# Side-chain swaps in a minibinder against a Uri superfamily endonuclease

The target is a Uri superfamily endonuclease from Geothermobacter ehrlichii.

Target sequence: MTGMIDLPDDKGIYLLQLSVVHEETLGIGRLGTLWLSPGTCFYIGSARGPGGLRARIAHHLGSKATPHWHIDHLRGPCRITEIWFSTDGAADECLWAQAVASIGGTRIPLARFGASDCRCAAHLFWRRRPFAPSTFRRHLRRLGDSARGIRQTVPLRPGRA

Starting binder: NKLEMQIEDNKDMVEELKHNIKLDAADYAASGDEKYLKAIKKKKEKIIEKKHKVIELEEKLAN

Structure prediction before any mutation:
């Protein structure tokens, strides 16, 4: 079980960085089949419900139950390695997705993944290598976001679940 | 302000290069492929260039 010491209860926008160690084929409900090569995935979402960012991220990290969100299907084959988040009311999930999409070497492994409530091509992206937080901030600034107040944390691994 | 944005962008480019040097070093350690050593050298040279650009821009902002 992984602790989430640095995550607030506030509403916010987040980016999950996931490592993909093995070639994977995953069924994503009605959306279709996700094909993943070794590398890194980036998923952008928002936490608007009770418990805010802490509760939403804890769900992504901890449960082996039936997936609720598209990203939950990656829980077994992929490991969440970093969490970037903002509680700034001006932060926008679709703008964050557009920023990631504009970084060179970024691919969309399955169209519309995580994007059911918007017109974005996807909210899941893949790259062979991860990008730095500074790269993400540069791309956000080019889209008109201040890129301020983005915080980073990592999953904590309690000694035993 | 354009000067302030340029300064932030160049500082962030330095951090991006440092991050990518770490990734190149890991890939060199895993593969032994000399292309990663060459990439590290090029990125170190770019870091020096970007740091000089930041100094230049900061001087313009101060004047």
């Amino acid at each position: 079980m992984t602790g989430m010491i640095d995550l607030p209860d506030d509403k916010g926008i987040y980016l999950l960085q996931l490592s993909v160690v093995h070639e994977e084929t995953l069924g994503i409900g009605r959306l279709g089949t996700l094909w993943l090569s070794p590398g890194t995935c980036f998923y952008i979402g928002s936490a608007r419900g009770p418990g805010g960012l802490r509760a939403r991220i804890a769900h992504h990290l901890g449960s082996k139950a039936t997936p609720h969100w598209h990203i939950d299907h990656l829980r077994g084959p992929c490991r969440i390695t970093e969490i970037w988040f903002s509680t700034d009311g001006a932060a926008d999930e679709c703008l964050w997705a557009q920023a990631v999409a504009s970084i060179g070497g970024t691919r969309i492994p399955l169209a519309r993944f995580g994007a059911s409530d918007c017109r974005c091509a996807a909210h899941l992206f893949w790259r062979r290598r991860p990008f730095a937080p500074s790269t993400f901030r540069r791309h956000l600034r080019r889209l008109g976001d201040s890129a301020r107040g983005i915080r980073q944390t990592v999953p904590l691994r309690p000694g035993r679940a | 302000n354009k000067l302030e944005m340029q300064i932030e962008d160049n500082k962030d480019m330095v951090e991006e290069l440092k991050h990518n040097i770490k990734l190149d070093a890991a890939d060199y350690a895993a593969s032994g492929d000399e292309k990663y050593l060459k990439a590290i050298k090029k990125k170190k040279e770019k870091i020096i260039e970007k740091k000089h650009k930041v100094i230049e821009l900061e001087e313009k902002l101060a004047n």

All structures and binding changes described here are computed predictions, not experimental observations.

## 1. Asp12Gln

With Asp12Gln in the binder's first helix, the target is predicted to be engaged far less well than by the starting design. Asp12 forms salt bridges with target Arg137 and Arg141, packs against Ser134 and Arg138, and makes a backbone hydrogen bond to Ser134. Glutamine is longer and uncharged, and the variant has no reliable placement.

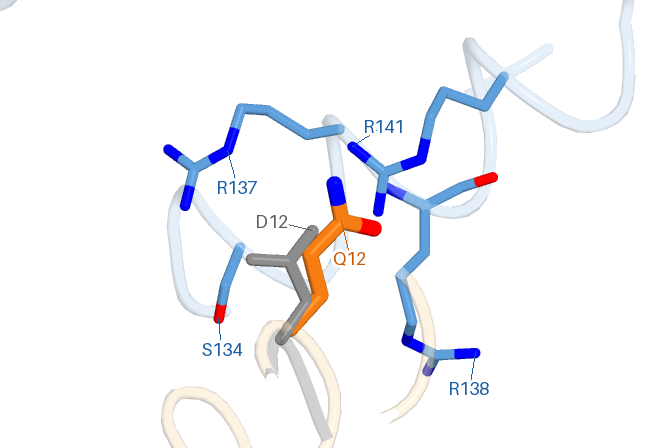
Asp12Gln overlaid on the earlier pose near Arg137 and Arg141, with the old side chain gray, the new one orange and target residues blue. Each close-up shows one of several predicted models, with close polar atoms joined by dashes; some don't hold up in repeat predictions, and the text doesn't count them.

## 2. Glu16Arg

The predicted outcome for Glu16Arg, against the current lead (still the starting design), is a large loss. Glu16 pairs with target Arg138, rests against Thr135 and makes a backbone hydrogen bond to Ser134. No dependable complex emerges, plausibly because a long, positive side chain fits poorly beside Arg138.

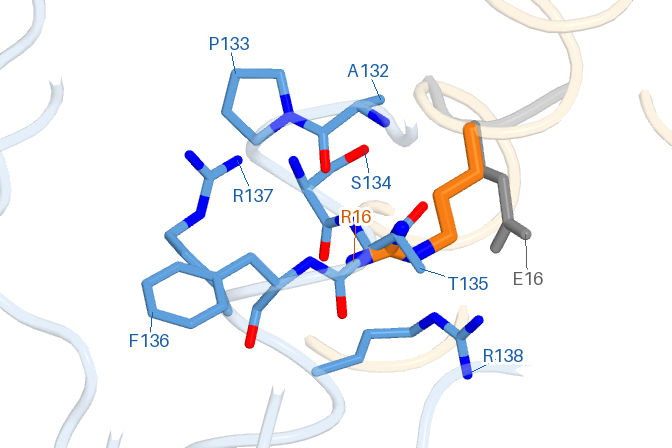
Glu16Arg overlaid on the earlier pose near target Ser134, Thr135 and Arg138.

## 3. Met13Ile and Glu15Phe

In silico, Met13Ile with Glu15Phe should sharply lower affinity. In the lead, Met13 lies against target Arg138 and Glu15 only grazes Ser134. The variant's pose is uncertain, and this round cannot separate the two swaps.

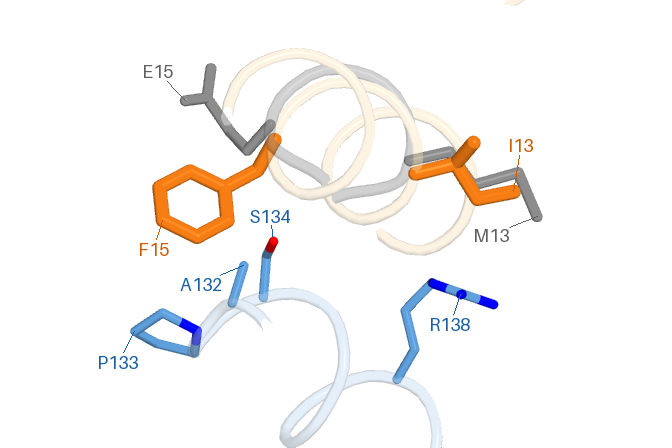
Met13Ile and Glu15Phe overlaid on the earlier pose near target Ser134 and Arg138.

## 4. Glu15Leu

Given Glu15Leu, the variant is expected to surpass the current lead in binding. Leucine packs against target Ser134, which glutamate hardly reached, and binder Glu8 gains a salt bridge with target Arg148. Leucine's snugger fit and good helix propensity may both help. The swap is carried forward.

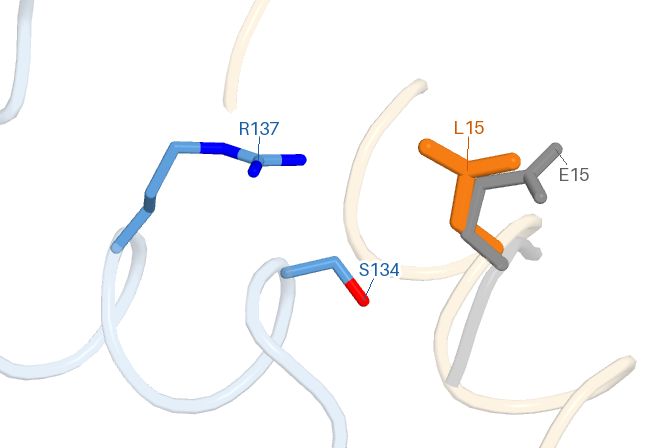
Glu15Leu beside target Ser134 and Arg137.

## 5. Leu23Tyr

Leu23Tyr is predicted to strengthen the interaction. Tyrosine keeps leucine's packing and backbone hydrogen bond with target Arg129 and also reaches Pro130, although binder Glu16 loses a hydrogen bond to target Thr135. The flat ring probably covers more of this loop. The variant becomes the current lead.

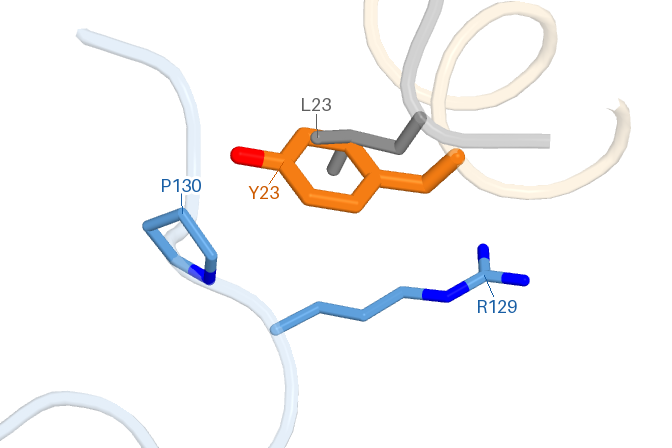
Leu23Tyr beside target Arg129 and Pro130.

## 6. Met13Phe

With Met13Phe installed, the design is modelled as a superior binder. Both residues pack against target Arg138, so no new partner explains the gain, though an aromatic face may suit arginine's flat, charged end. Phe13 is retained.

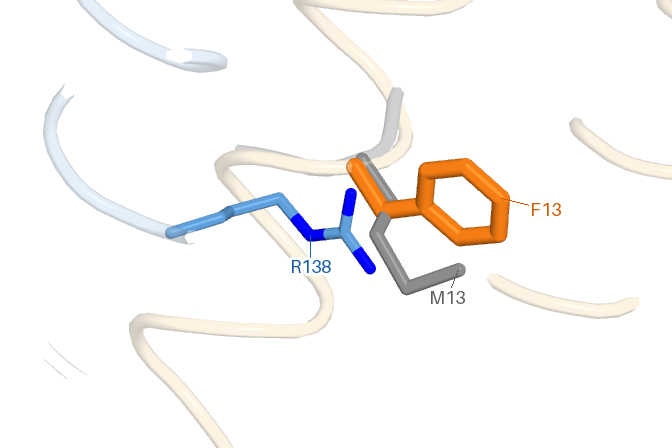
Met13Phe beside target Arg138.

## 7. Tyr23Asn

With Tyr23Asn in place, predicted binding is far weaker than the current lead's. Asparagine still meets target Arg129 but not Pro130, and two salt bridges disappear: binder Asp24 to Arg129 and binder Asp27 to Arg128. A large side chain here may steady the neighboring charge pairs.

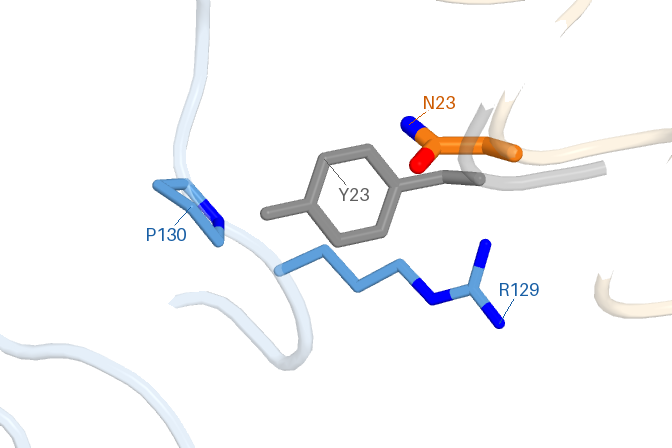
Tyr23Asn beside target Arg129 and Pro130.

## 8. Glu16Gln

The computed result for Glu16Gln is a heavy loss against the current lead. Glutamine keeps glutamate's size but cannot form its salt bridge with target Arg138, and the binder finds no convincing pose. A side chain this long may need a negative charge to fit here.

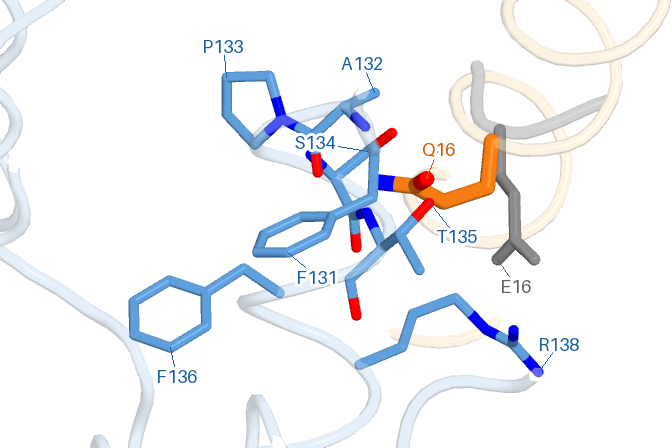
Glu16Gln overlaid on the earlier pose near target Ser134, Thr135 and Arg138.

## 9. Leu15Pro and Glu16Gln

In silico, Leu15Pro with Glu16Gln should greatly reduce affinity. The lead's contacts from these positions to target Ser134, Thr135 and Arg138 give way to an unresolved pose. Proline tends to disrupt helices, but Glu16Gln alone already causes a large predicted loss, so proline's share is unknown.

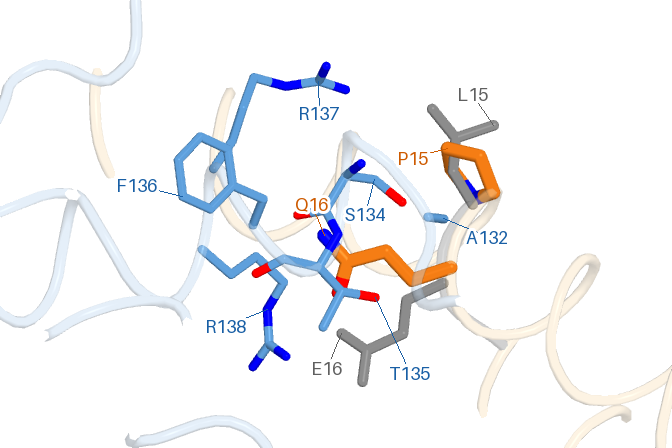
Leu15Pro and Glu16Gln overlaid on the earlier pose near target Ser134 and Arg138.

## 10. Asp12Trp and Asp27Tyr

Given Asp12Trp and Asp27Tyr, binding is expected to fall far short of the current lead. Neutral rings replace the acids that pair with target Arg137 and Arg141 (Asp12) and Arg128 and Arg129 (Asp27). The complex cannot be placed reliably, and either swap could be responsible.

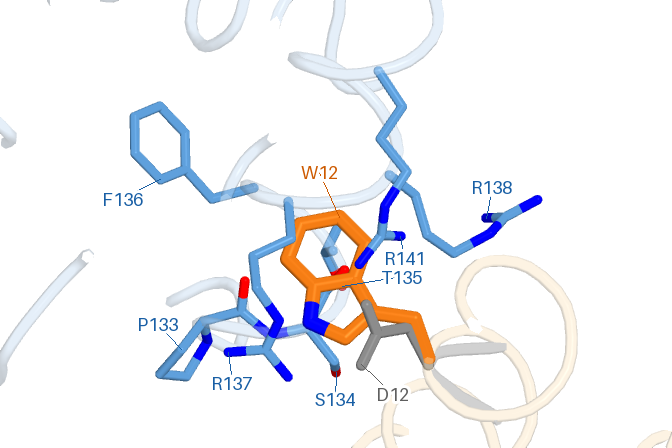
Asp12Trp overlaid on the earlier pose near target Arg137, Arg138 and Arg141.

## 11. Glu4Gln

Glu4Gln is predicted to leave the interaction essentially alone. Glu4 only brushes target Arg148, and glutamine makes no lasting contact, so this charge appears to contribute little. The lead is unchanged.

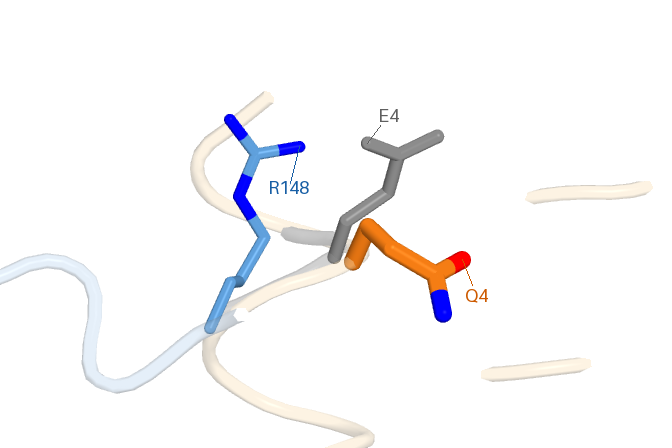
Glu4Gln near target Arg148.

## 12. Tyr36Gln

With Tyr36Gln in its second helix, the design is expected to be an inferior binder. Both residues make only marginal contact with target Arg129, so the contacts do not explain the decline. Tyr36 stays.

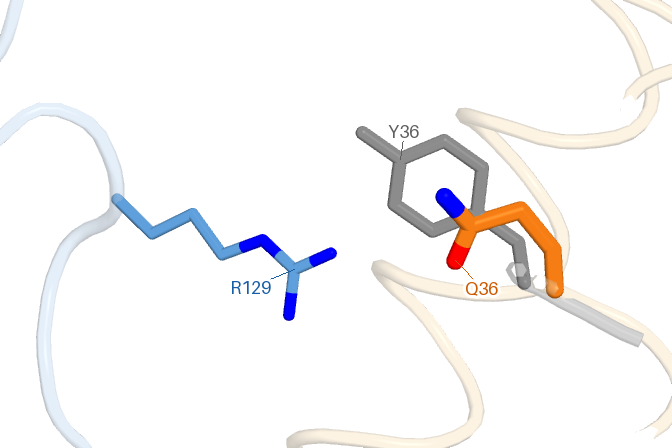
Tyr36Gln near target Arg129.

## 13. Glu4Gln and Glu8Asp

With Glu4Gln and Glu8Asp in place, the target is modelled as engaged about as well as by the current lead. Before and after, position 4 skims target Arg148, and position 8 skims Arg141 and Arg148. Such loose contacts seem to tolerate conservative changes. Neither swap is kept.

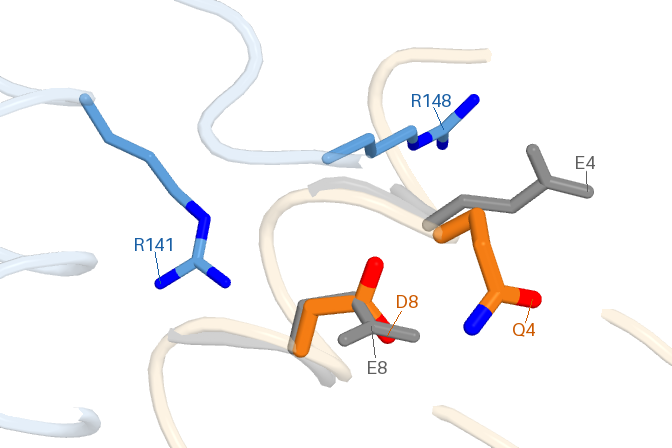
Glu4Gln and Glu8Asp near target Arg141 and Arg148.

## 14. Glu8Asp and Phe13Ala

The predicted outcome for Glu8Asp with Phe13Ala is a loss against the current lead. Asp8 gains a salt bridge with target Arg148, and Ala13 still touches Arg138. Binder Asp9 now packs against Arg138, but binder Lys50 also brings a like charge close to it. Since Glu8Asp was tolerated in round 13, removing the ring is the likelier cause, though it is not tested alone.

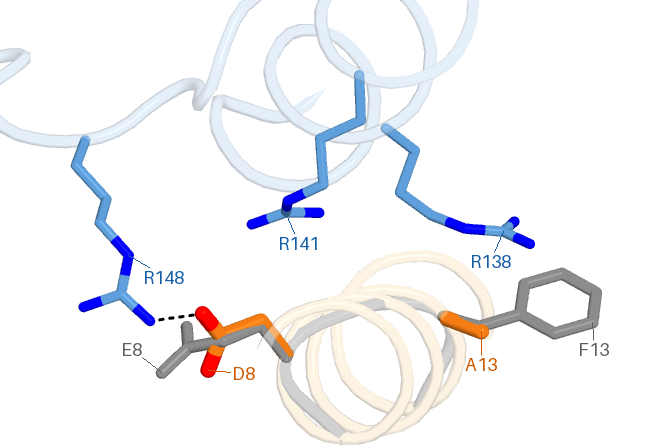
Glu8Asp and Phe13Ala near target Arg138, Arg141 and Arg148.

## 15. Leu15Tyr

In silico, Leu15Tyr should lower affinity substantially. Leucine sits against target Ser134, whereas the tyrosine variant has no trustworthy pose. The ring may be too bulky for this spot.

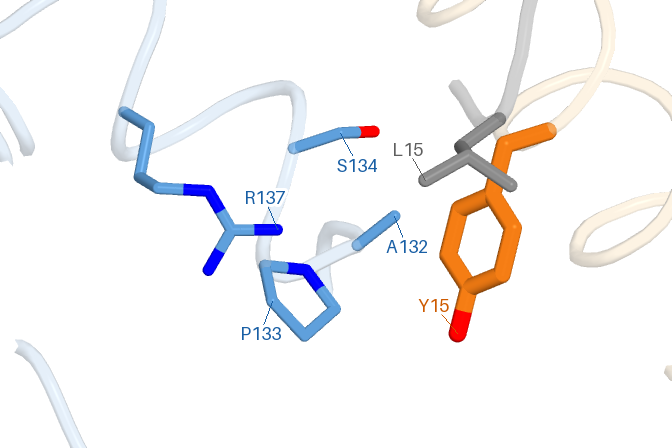
Leu15Tyr overlaid on the earlier pose near target Ser134 and Arg137.

## 16. Leu15Phe

Given Leu15Phe, the variant is expected to bind far worse than the current lead. Phenylalanine makes only glancing contact with target Ser134, and binder Glu16 loses its backbone hydrogen bond to that serine. Together with round 15, this points to ring shape, rather than tyrosine's hydroxyl, as the problem.

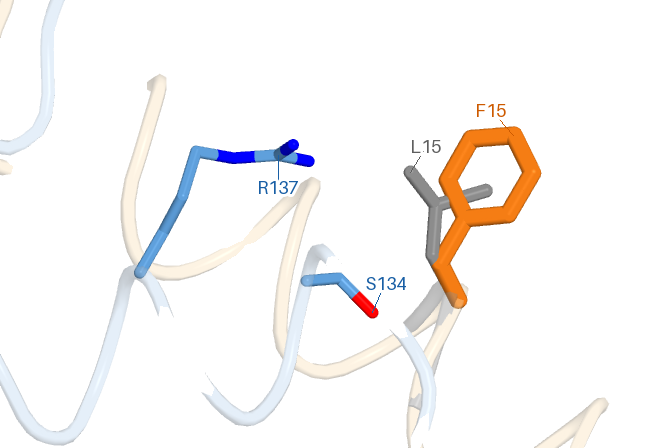
Leu15Phe beside target Ser134 and Arg137.

## 17. Met5Tyr and Glu16Ser

Met5Tyr with Glu16Ser is predicted to strengthen the interaction. Tyr5 packs against target Arg141, as methionine did. Ser16 gives up the salt bridge with Arg138 but keeps the backbone hydrogen bond to Ser134, and adds hydrogen bonds to Ser134, Thr135 and the Thr135 backbone. A short hydroxyl may reach partners that the longer glutamine and arginine cannot use. Neither swap can be credited alone, and both enter the current lead.

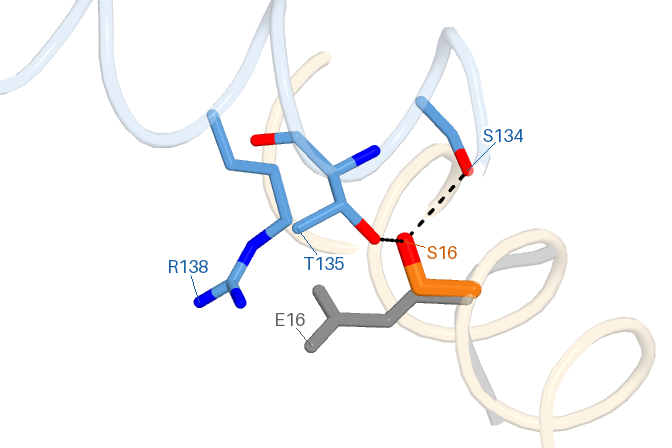
Glu16Ser beside target Ser134, Thr135 and Arg138.

## 18. Asp12Glu

With Asp12Glu installed, the design is modelled as a much inferior binder. Glutamate keeps the charge that pairs with target Arg137 and Arg141, yet no credible pose results. Charge alone therefore seems insufficient, and aspartate's short reach probably matters near target Ser134.

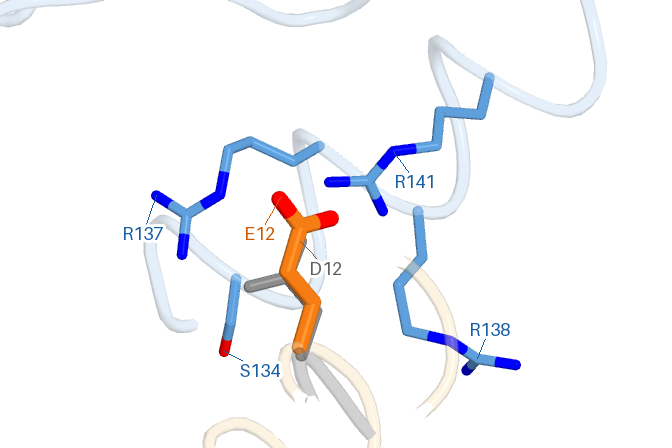
Asp12Glu overlaid on the earlier pose near target Ser134, Arg137 and Arg141.

## The best design and what the target favors

The best design comes from round 17 and carries Met5Tyr, Met13Phe, Glu15Leu, Glu16Ser and Leu23Tyr. It has a confidently modelled interface and is predicted to bind far better than the start.

Final binder: NKLEYQIEDNKDFVLSLKHNIKYDAADYAASGDEKYLKAIKKKKEKIIEKKHKVIELEEKLAN

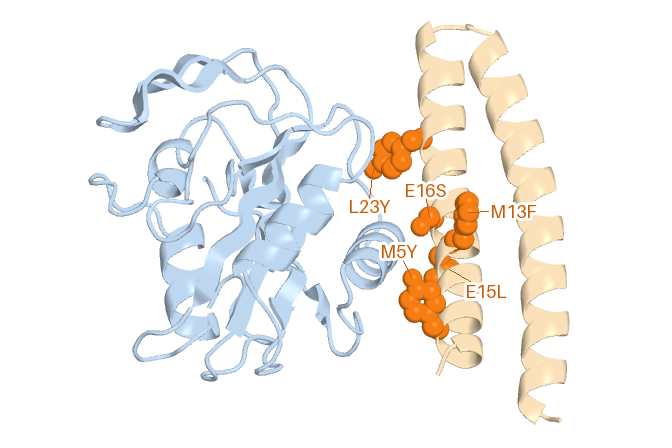
The final complex, with the target pale blue, the binder pale orange and side chains that differ from the start as orange spheres.

The predictions favor a binder helix that presents acids and packing groups to this arginine-rich surface. Against the target helix, binder Asp12 bridges Arg137 and Arg141, and Asp9 bridges Arg138 and Arg141. Phe13 covers Arg138, and the medium-sized, nonpolar Leu15 fits against Ser134. Position 16 accommodates either glutamate, pairing with Arg138, or serine, hydrogen bonding to Ser134 and Thr135. Serine is tested only alongside Tyr5, which rests on Arg141.

Along the target loop, the predictions favor binder Tyr23 over Arg129 and Pro130, with Asp24 and Asp27 pairing with the loop's arginines. Binder His19, never varied, packs against target Phe131 and Ala132 and hydrogen bonds to the Pro130 backbone. Binder positions 4 and 8 tolerate conservative swaps.

The predictions argue against replacing Asp12, even with glutamate, and against aromatic rings at 15, glutamine or arginine at 16, asparagine at 23, glutamine at 36 and, less certainly, alanine at 13.